Student: The target is a type II toxin-antitoxin system RelE/ParE family toxin from unclassified Candidatus Micrarchaeota: MYGIEFDSAWDRYFEKLAPDIQKRIWKKILRIKDGLPGRHLHYGIDYFVEEVGQYRVCYKSFEVKKVRRLYFVGDHKEYEKWMRGL

The starting binder is a nanobody: QVQLQESGGGLVQAGESLRLSCAASGGISGVYALGWFRQAPGKEREFVASILYLTGKTYAMDFVKGRFTISRDNSKNTLYLQMNSLKPEDTAVYYCAALREPSRVYSPDEYNYWGQGTQVTVSS

Predicted structure:
Amino acid sequence: MYGIEFDSAWDRYFEKLAPDIQKRIWKKILRIKDGLPGRHLHYGIDYFVEEVGQYRVCYKSFEVKKVRRLYFVGDHKEYEKWMRGL
Amino acid sequence: QVQLQESGGGLVQAGESLRLSCAASGGISGVYALGWFRQAPGKEREFVASILYLTGKTYAMDFVKGRFTISRDNSKNTLYLQMNSLKPEDTAVYYCAALREPSRVYSPDEYNYWGQGTQVTVSS
């Protein structure tokens, strides 16, 4: 089980989602907290990504501290824009 | 199942302070928010304050800001409401509540689990 942190920009992404999407994303966050095995985004990029329908949740996992920090949530189009700005 | 039990209510004089406690048990680690509501006789249950379980972000009504502080002790699964500068109009039954999934923290209809309430009476 991991500690959960949220990046300062997280609320801006999460709060604009429709309520039913927020609930689905929340369920995924609880699984991330429980230690869901993550899919690494790319070689050399220290992000994991989880899918919820057309939506993506991006986080970092700090194994020594046992903390996962959530950075982004959005649909596929917004995810590609976010990823390009890394 | 989440179970909530309030304590710390009582009779106090105007201007005094009181700290309410809410002991939470069963499944609490999966909730989105914990909150305090109050209900005076003949009135609807109204939002006082809430805290998001994972982030610790707090929300409070304007009429209690500066006087009431919501907080939580993770090691004891206990929610607190510190009430300072109490007024007779703060007299009510105070309820602890848990919100299972993201929703409007101000709305009592969204909360899934409720305690039995504790009476706070403020005399002038």
């Amino acid at each position: 089980m991991y500690g959960i942190e949220f990046d300062s920009a997280w609320d801006r992404y999460f709060e604009k989602l429709a309520p039913d999407i927020q609930k689905r994303i929340w369920k995924k966050i609880l699984r991330i907290k429980d230690g869901l095995p993550g899919r690494h985004l790319h070689y050399g990029i220290d992000y994991f990504v989880e899918e919820v329908g057309q939506y993506r949740v991006c986080y970092k996992s700090f194994e020594v501290k046992k903390v996962r920090r959530l950075y982004f949530v959005g649909d596929h189009k917004e995810y590609e824009k976010w990823m390009r700005g890394l | 199942q989440v179970q909530l039990q309030e304590s710390g209510g009582g009779l106090v004089q105007a201007g005094e302070s009181l700290r309410l406690s809410c002991a939470a048990s069963g499944g609490i680690s999966g909730v989105y928010a914990l909150g305090w509501f109050r209900q005076a006789p003949g009135k609807e249950r109204e939002f006082v304050a809430s805290i998001l379980y994972l982030t610790g972000k707090t929300y409070a009504m304007d009429f209690v800001k500066g006087r009431f502080t919501i907080s939580r002790d993770n090691s004891k699964n206990t929610l607190y409401l510190q009430m300072n500068s109490l007024k007779p109009e703060d007299t009510a039954v105070y309820y602890c509540a848990a919100l299972r999934e993201p929703s409007r923290v101000y709305s009592p209809d969204e909360y899934n689990y409720w305690g039995q309430g504790t009476q706070v009476t403020v005399s002038s």

How does it sit?

Tutor: Numbering runs sequentially along each chain, without an antibody scheme. Binder Y32 in CDR1, L54 in CDR2 and P102 in CDR3 gather around target W26, on a largely helical surface. Binder T55 rests against the target's strand residue F6, and binder K57 pairs with target D11 and E15. All structures and binding changes here are computed predictions, not measurements.

Student: What does V31→T do? This CDR1 valine only grazes target W26.

Tutor: It is predicted to be neutral, so the starting design stays. Threonine grazes W26 too, and its similar branched shape probably makes it an adequate substitute.

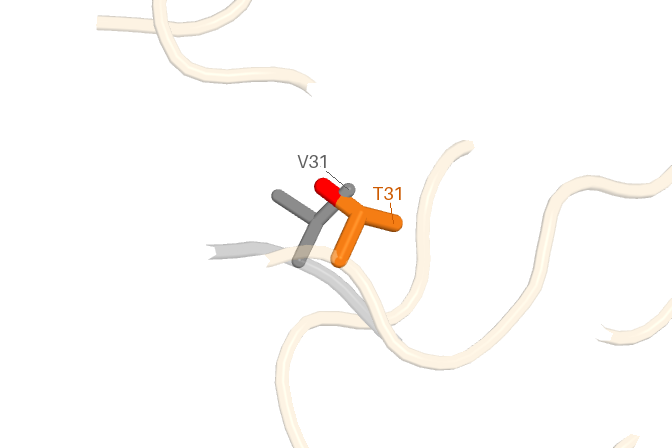
Binder mutation V31→T, with the old side chain gray and the new one orange; target residues, blue in close-ups, are too distant to appear here. Dashes in these pictures mark polar contacts in a single prediction; the text follows the consensus of the predictions, so the two can differ.

Student: And Y32→R, where the tyrosine lies against target W26?

Tutor: Computed binding goes down, and no reliable pose emerges. A flexible, charged chain may be a poor replacement for an aromatic ring beside tryptophan.

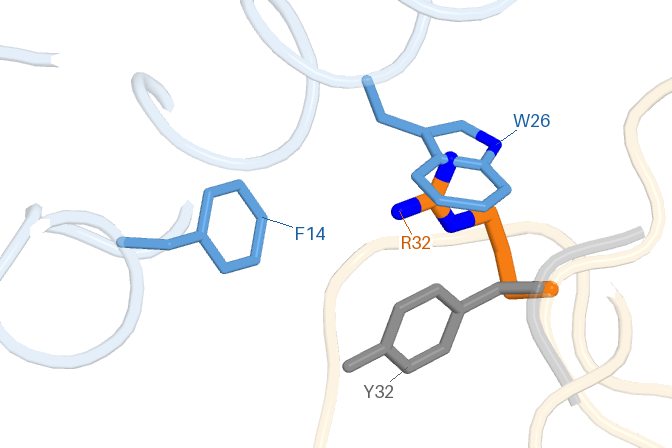
Y32→R, laid onto the earlier design's pose, with target F14 and W26.

Student: Binder S29 brushes target L30, while L54 presses against target W26 and K33. What about S29→F with L54→P?

Tutor: The modelled interaction gets weaker, with the binder's placement uncertain. Proline could distort CDR2 and remove leucine's packing, but the bulky phenylalanine may also contribute.

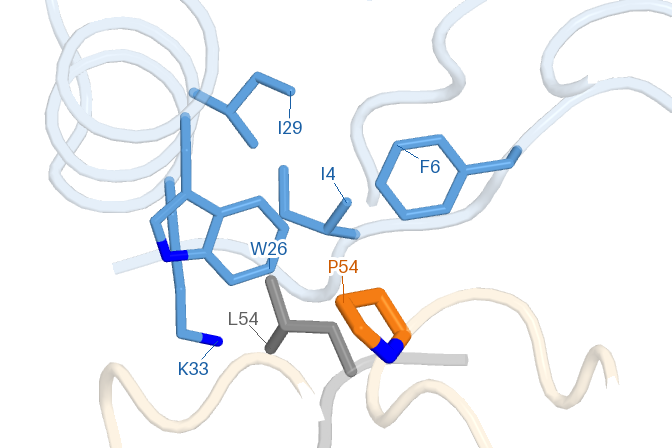
L54→P with target I4, F6, W26, I29 and K33.

Student: How about G30→A, T55→A and E101→R? The glycine skims target W26 and L30, the threonine meets F6, and the glutamate lies against K23.

Tutor: Together they are predicted to be deleterious, and the new contacts are unclear. Arginine might repel target K23, or alanine might cover F6 less well; this design cannot separate those effects.

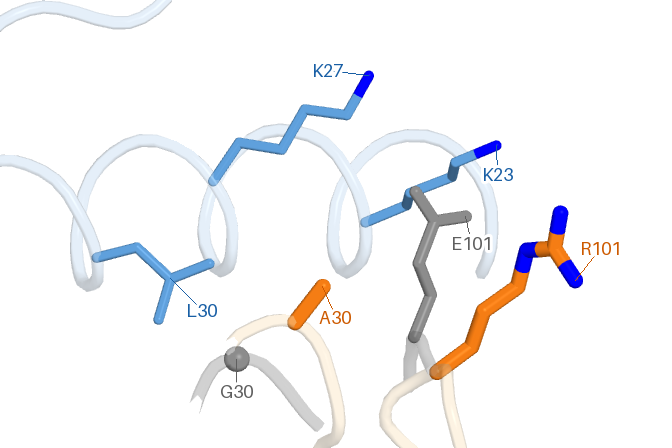
E101→R and G30→A with target K23, K27 and L30.

Student: What if Y32→M replaces the ring beside target W26?

Tutor: Computed binding falls, without a dependable pose. Methionine is hydrophobic, so that property alone seems insufficient; tyrosine's flat face may matter.

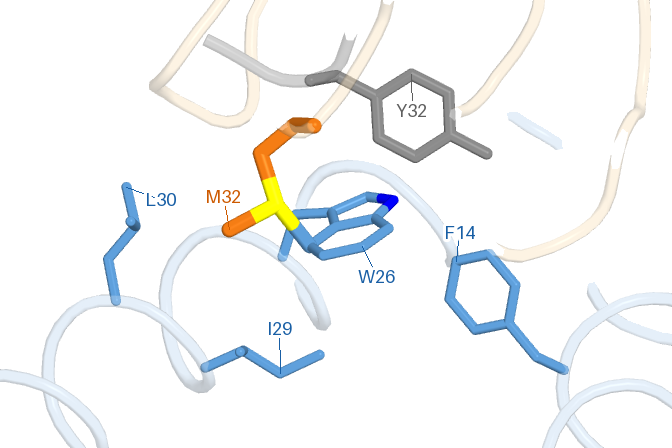
Y32→M with target F14, W26, I29 and L30.

Student: And G30→R, at the glycine that skims target W26 and L30?

Tutor: Computed binding goes up, making this the best design so far. R30 lies along target L30 and forms a salt bridge with D34. Arginine plausibly suits this helix because its hydrocarbon stem covers the leucine while its positive tip reaches the acid. Binder L54 also trades its packing against target K33 for I4 and F6.

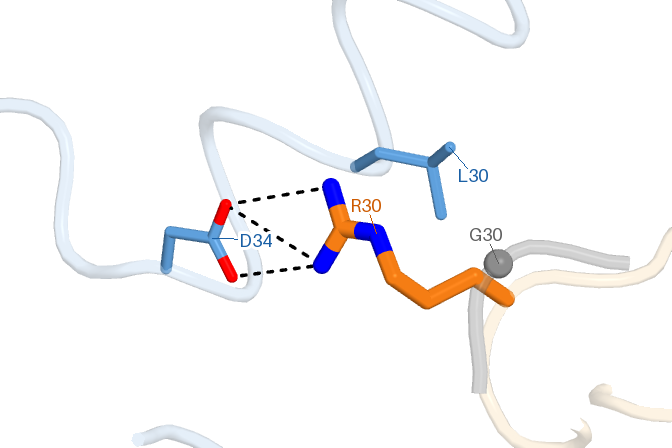
G30→R with target L30 and D34.

Student: With R30 carried forward, what does K57→Q do? The lysine forms salt bridges with target D11 and E15.

Tutor: It weakens the modelled interaction. Glutamine makes only glancing contact with those acids, and binder L54 loses its packing against target I4. This acidic patch appears to favor a positive charge over a neutral amide.

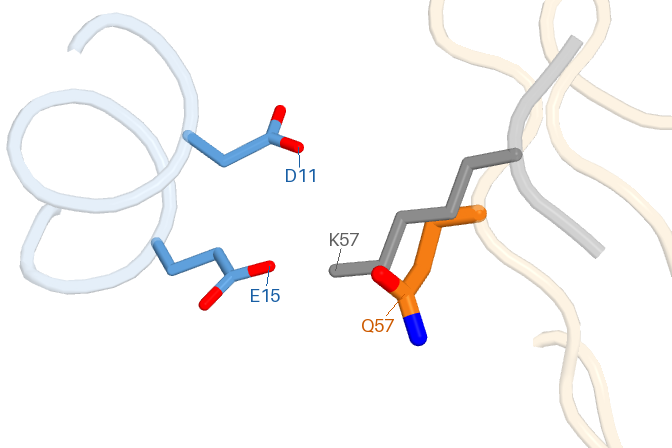
K57→Q with target D11 and E15.

Student: What about R30→N with P102→F? The arginine engages target L30 and D34, and the proline nestles among F14, Q22, K23 and W26.

Tutor: Computed binding drops sharply, leaving no trustworthy pose. Asparagine cannot supply the salt bridge, and phenylalanine may overfill the proline's niche. Either could account for the loss.

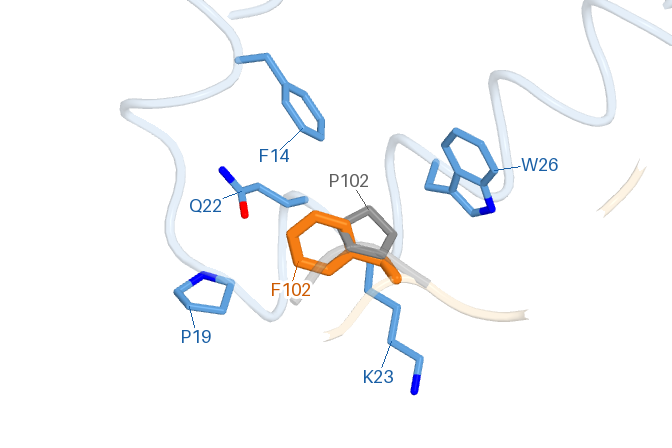
P102→F with target F14, P19, Q22, K23 and W26.

Student: Binder S29 now lightly touches target K33. How does S29→D fare alongside P102→W, in that same niche?

Tutor: The pair is predicted to be strongly deleterious, and its docking is unresolved. Tryptophan may be too large, and losing proline may loosen CDR3, though the added negative charge could matter too.

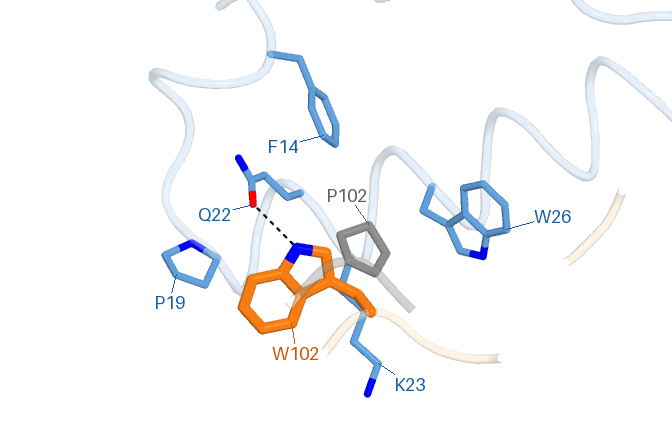
P102→W with target F14, P19, Q22, K23 and W26.

Student: Suppose P102→I goes into that niche, together with R100→L, where the arginine just brushes target W26?

Tutor: The modelled interaction gets much weaker, with no convincing placement. Isoleucine is smaller than the aromatics, hinting that proline's particular shape or backbone constraint matters, but neither mutation is tested alone.

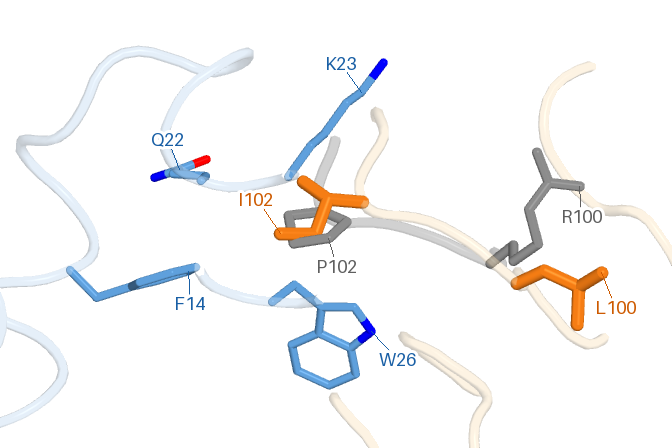
P102→I and R100→L with target F14, Q22, K23 and W26.

Student: What happens with Y32→F, K57→H and P102→F? The originals contact target W26, the D11 and E15 pair, and the niche beside F14, respectively.

Tutor: Computed binding falls steeply, and the contacts cannot be read reliably. Mostly uncharged histidine and the missing proline are both plausible causes, so this says little about phenylalanine at binder position 32.

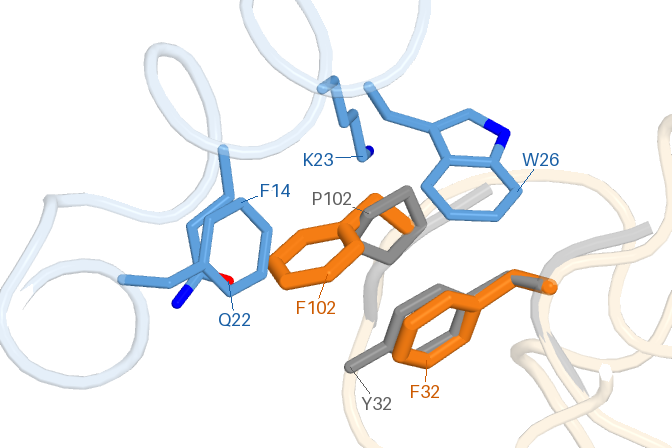
P102→F and Y32→F, laid onto the earlier design's pose, with target F14, Q22, K23 and W26.

Student: And V31→S, at the valine grazing target W26?

Tutor: That is predicted to be deleterious. Serine keeps the same faint touch, so contacts do not explain it. Since threonine is tolerated in the starting design, a branched side chain may help shape CDR1.

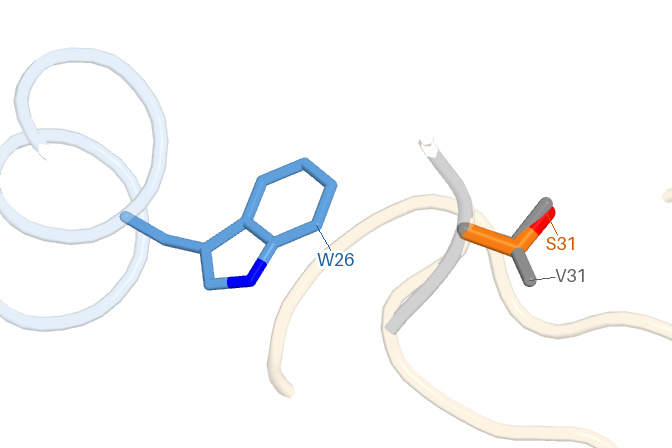
V31→S with target W26.

Student: Neither L52 in CDR2 nor Y106 in CDR3 has a lasting target contact. What do L52→G and Y106→S do?

Tutor: The modelled interaction gets stronger, and both join R30 in the best design so far. Neither new residue steadily touches the target, so the contacts offer no explanation. An indirect effect on the loops is possible, from either mutation or both.

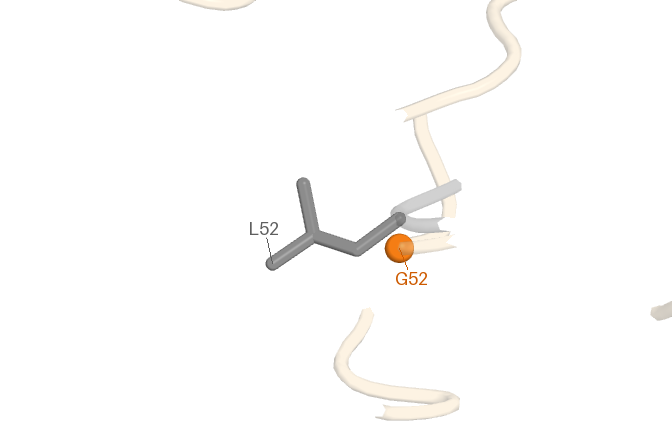
L52→G, with no target residue near enough to be drawn.

Student: From there, how about R30→S, L54→Y and E101→D? The arginine holds target L30 and D34, the leucine meets I4, F6 and W26, and the glutamate now only skims K23, W26 and K27.

Tutor: Computed binding goes down a long way. S30 loses the salt bridge and merely brushes target W26 and L30. Y54 keeps leucine's partners and adds target K33, while D101 settles against target K23. Losing arginine is a likely cause, given its earlier benefit alone, although the other mutations may carry costs despite their added contacts.

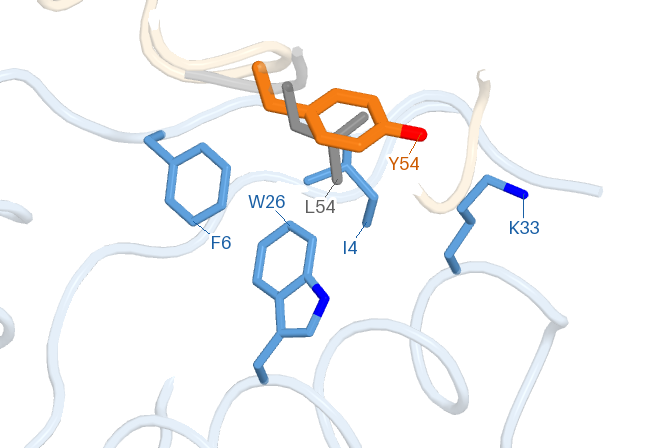
L54→Y with target I4, F6, W26 and K33.

Student: What about V31→P with Y59→H? The valine lightly touches target W26, and the CDR2 tyrosine does likewise with target E15.

Tutor: A much weaker modelled interaction results. P31 still grazes W26, H59 has no persistent target contact, and binder L54 gains packing against target K33. These small shifts hardly explain the drop; proline may strain CDR1, or the tyrosine may support CDR2.

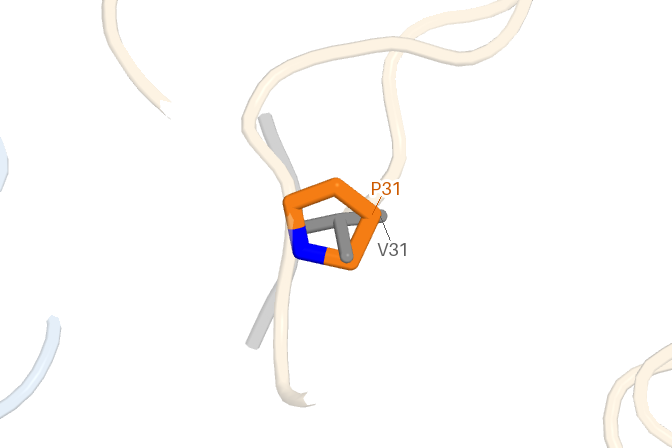
V31→P, with no target residue close enough to show.

Student: And G52→L, T55→R and R100→L? The glycine has no steady contact, the threonine rests on target F6, and R100 now makes a backbone hydrogen bond to target W26.

Tutor: The combination is predicted to be beneficial and becomes the best design so far. R55 keeps the F6 contact and adds a salt bridge to target D11. L100 preserves the backbone hydrogen bond, and the restored L52 has no steady target partner. The new charge pair is an appealing explanation, though it is not isolated. Leucine's acceptability at position 100 here also points toward P102→I as the problem in their earlier pairing.

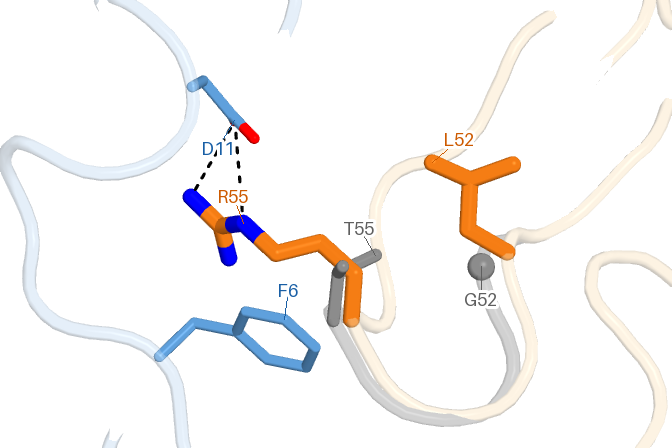
T55→R and G52→L with target F6 and D11.

Student: What does Y32→V do to that design, where the tyrosine still leans on target W26?

Tutor: Computed binding drops heavily, with no credible pose, so tyrosine stays. Valine is probably too short, and like arginine and methionine it lacks an aromatic ring.

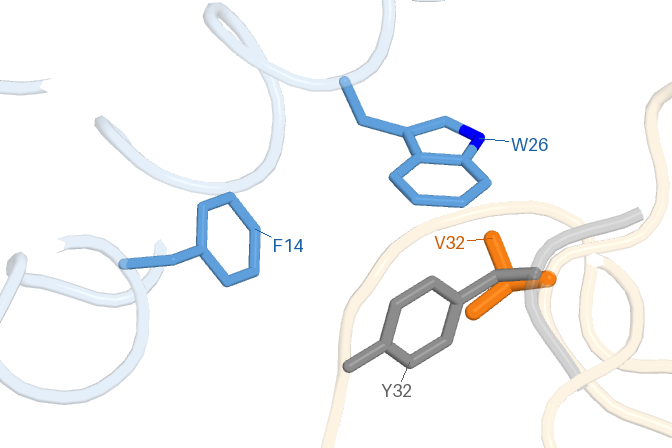
Y32→V with target F14 and W26.

Student: Which design comes out best overall?

Tutor: The one with this sequence: QVQLQESGGGLVQAGESLRLSCAASGGISRVYALGWFRQAPGKEREFVASILYLRGKTYAMDFVKGRFTISRDNSKNTLYLQMNSLKPEDTAVYYCAALLEPSRVSSPDEYNYWGQGTQVTVSS

It carries G30→R, T55→R, R100→L and Y106→S, with position 52 back to leucine. Its computed binding is far stronger than the starting design's, and the predicted interface is moderately confident.

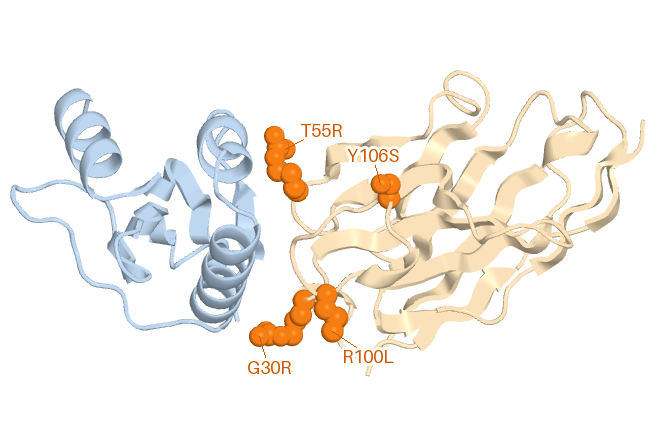
The whole final complex, with the target pale blue, the binder pale orange and side chains that differ from the start as orange spheres.

Student: What does this target want from a binder?

Tutor: The predictions favor close packing around target W26: aromatic tyrosine at binder position 32, hydrophobic leucine at 54 reaching target F6, and compact proline at 102 among target F14, Q22 and K23. The evidence for positions 54 and 102 comes only from combined mutations. Binder position 100 adds a backbone hydrogen bond with either arginine or leucine.

Around that core, they favor long, positive side chains facing the target's acids. In the final design, binder R30 pairs with target D34 while covering L30, binder R55 with target D11 while covering F6, and binder K57 with target E15.

They argue against nonaromatic replacements for binder Y32, larger residues in place of P102, and removing the charge at 30 or 57. Even at the lightly contacting position 31, they favor a small branched side chain such as valine or threonine.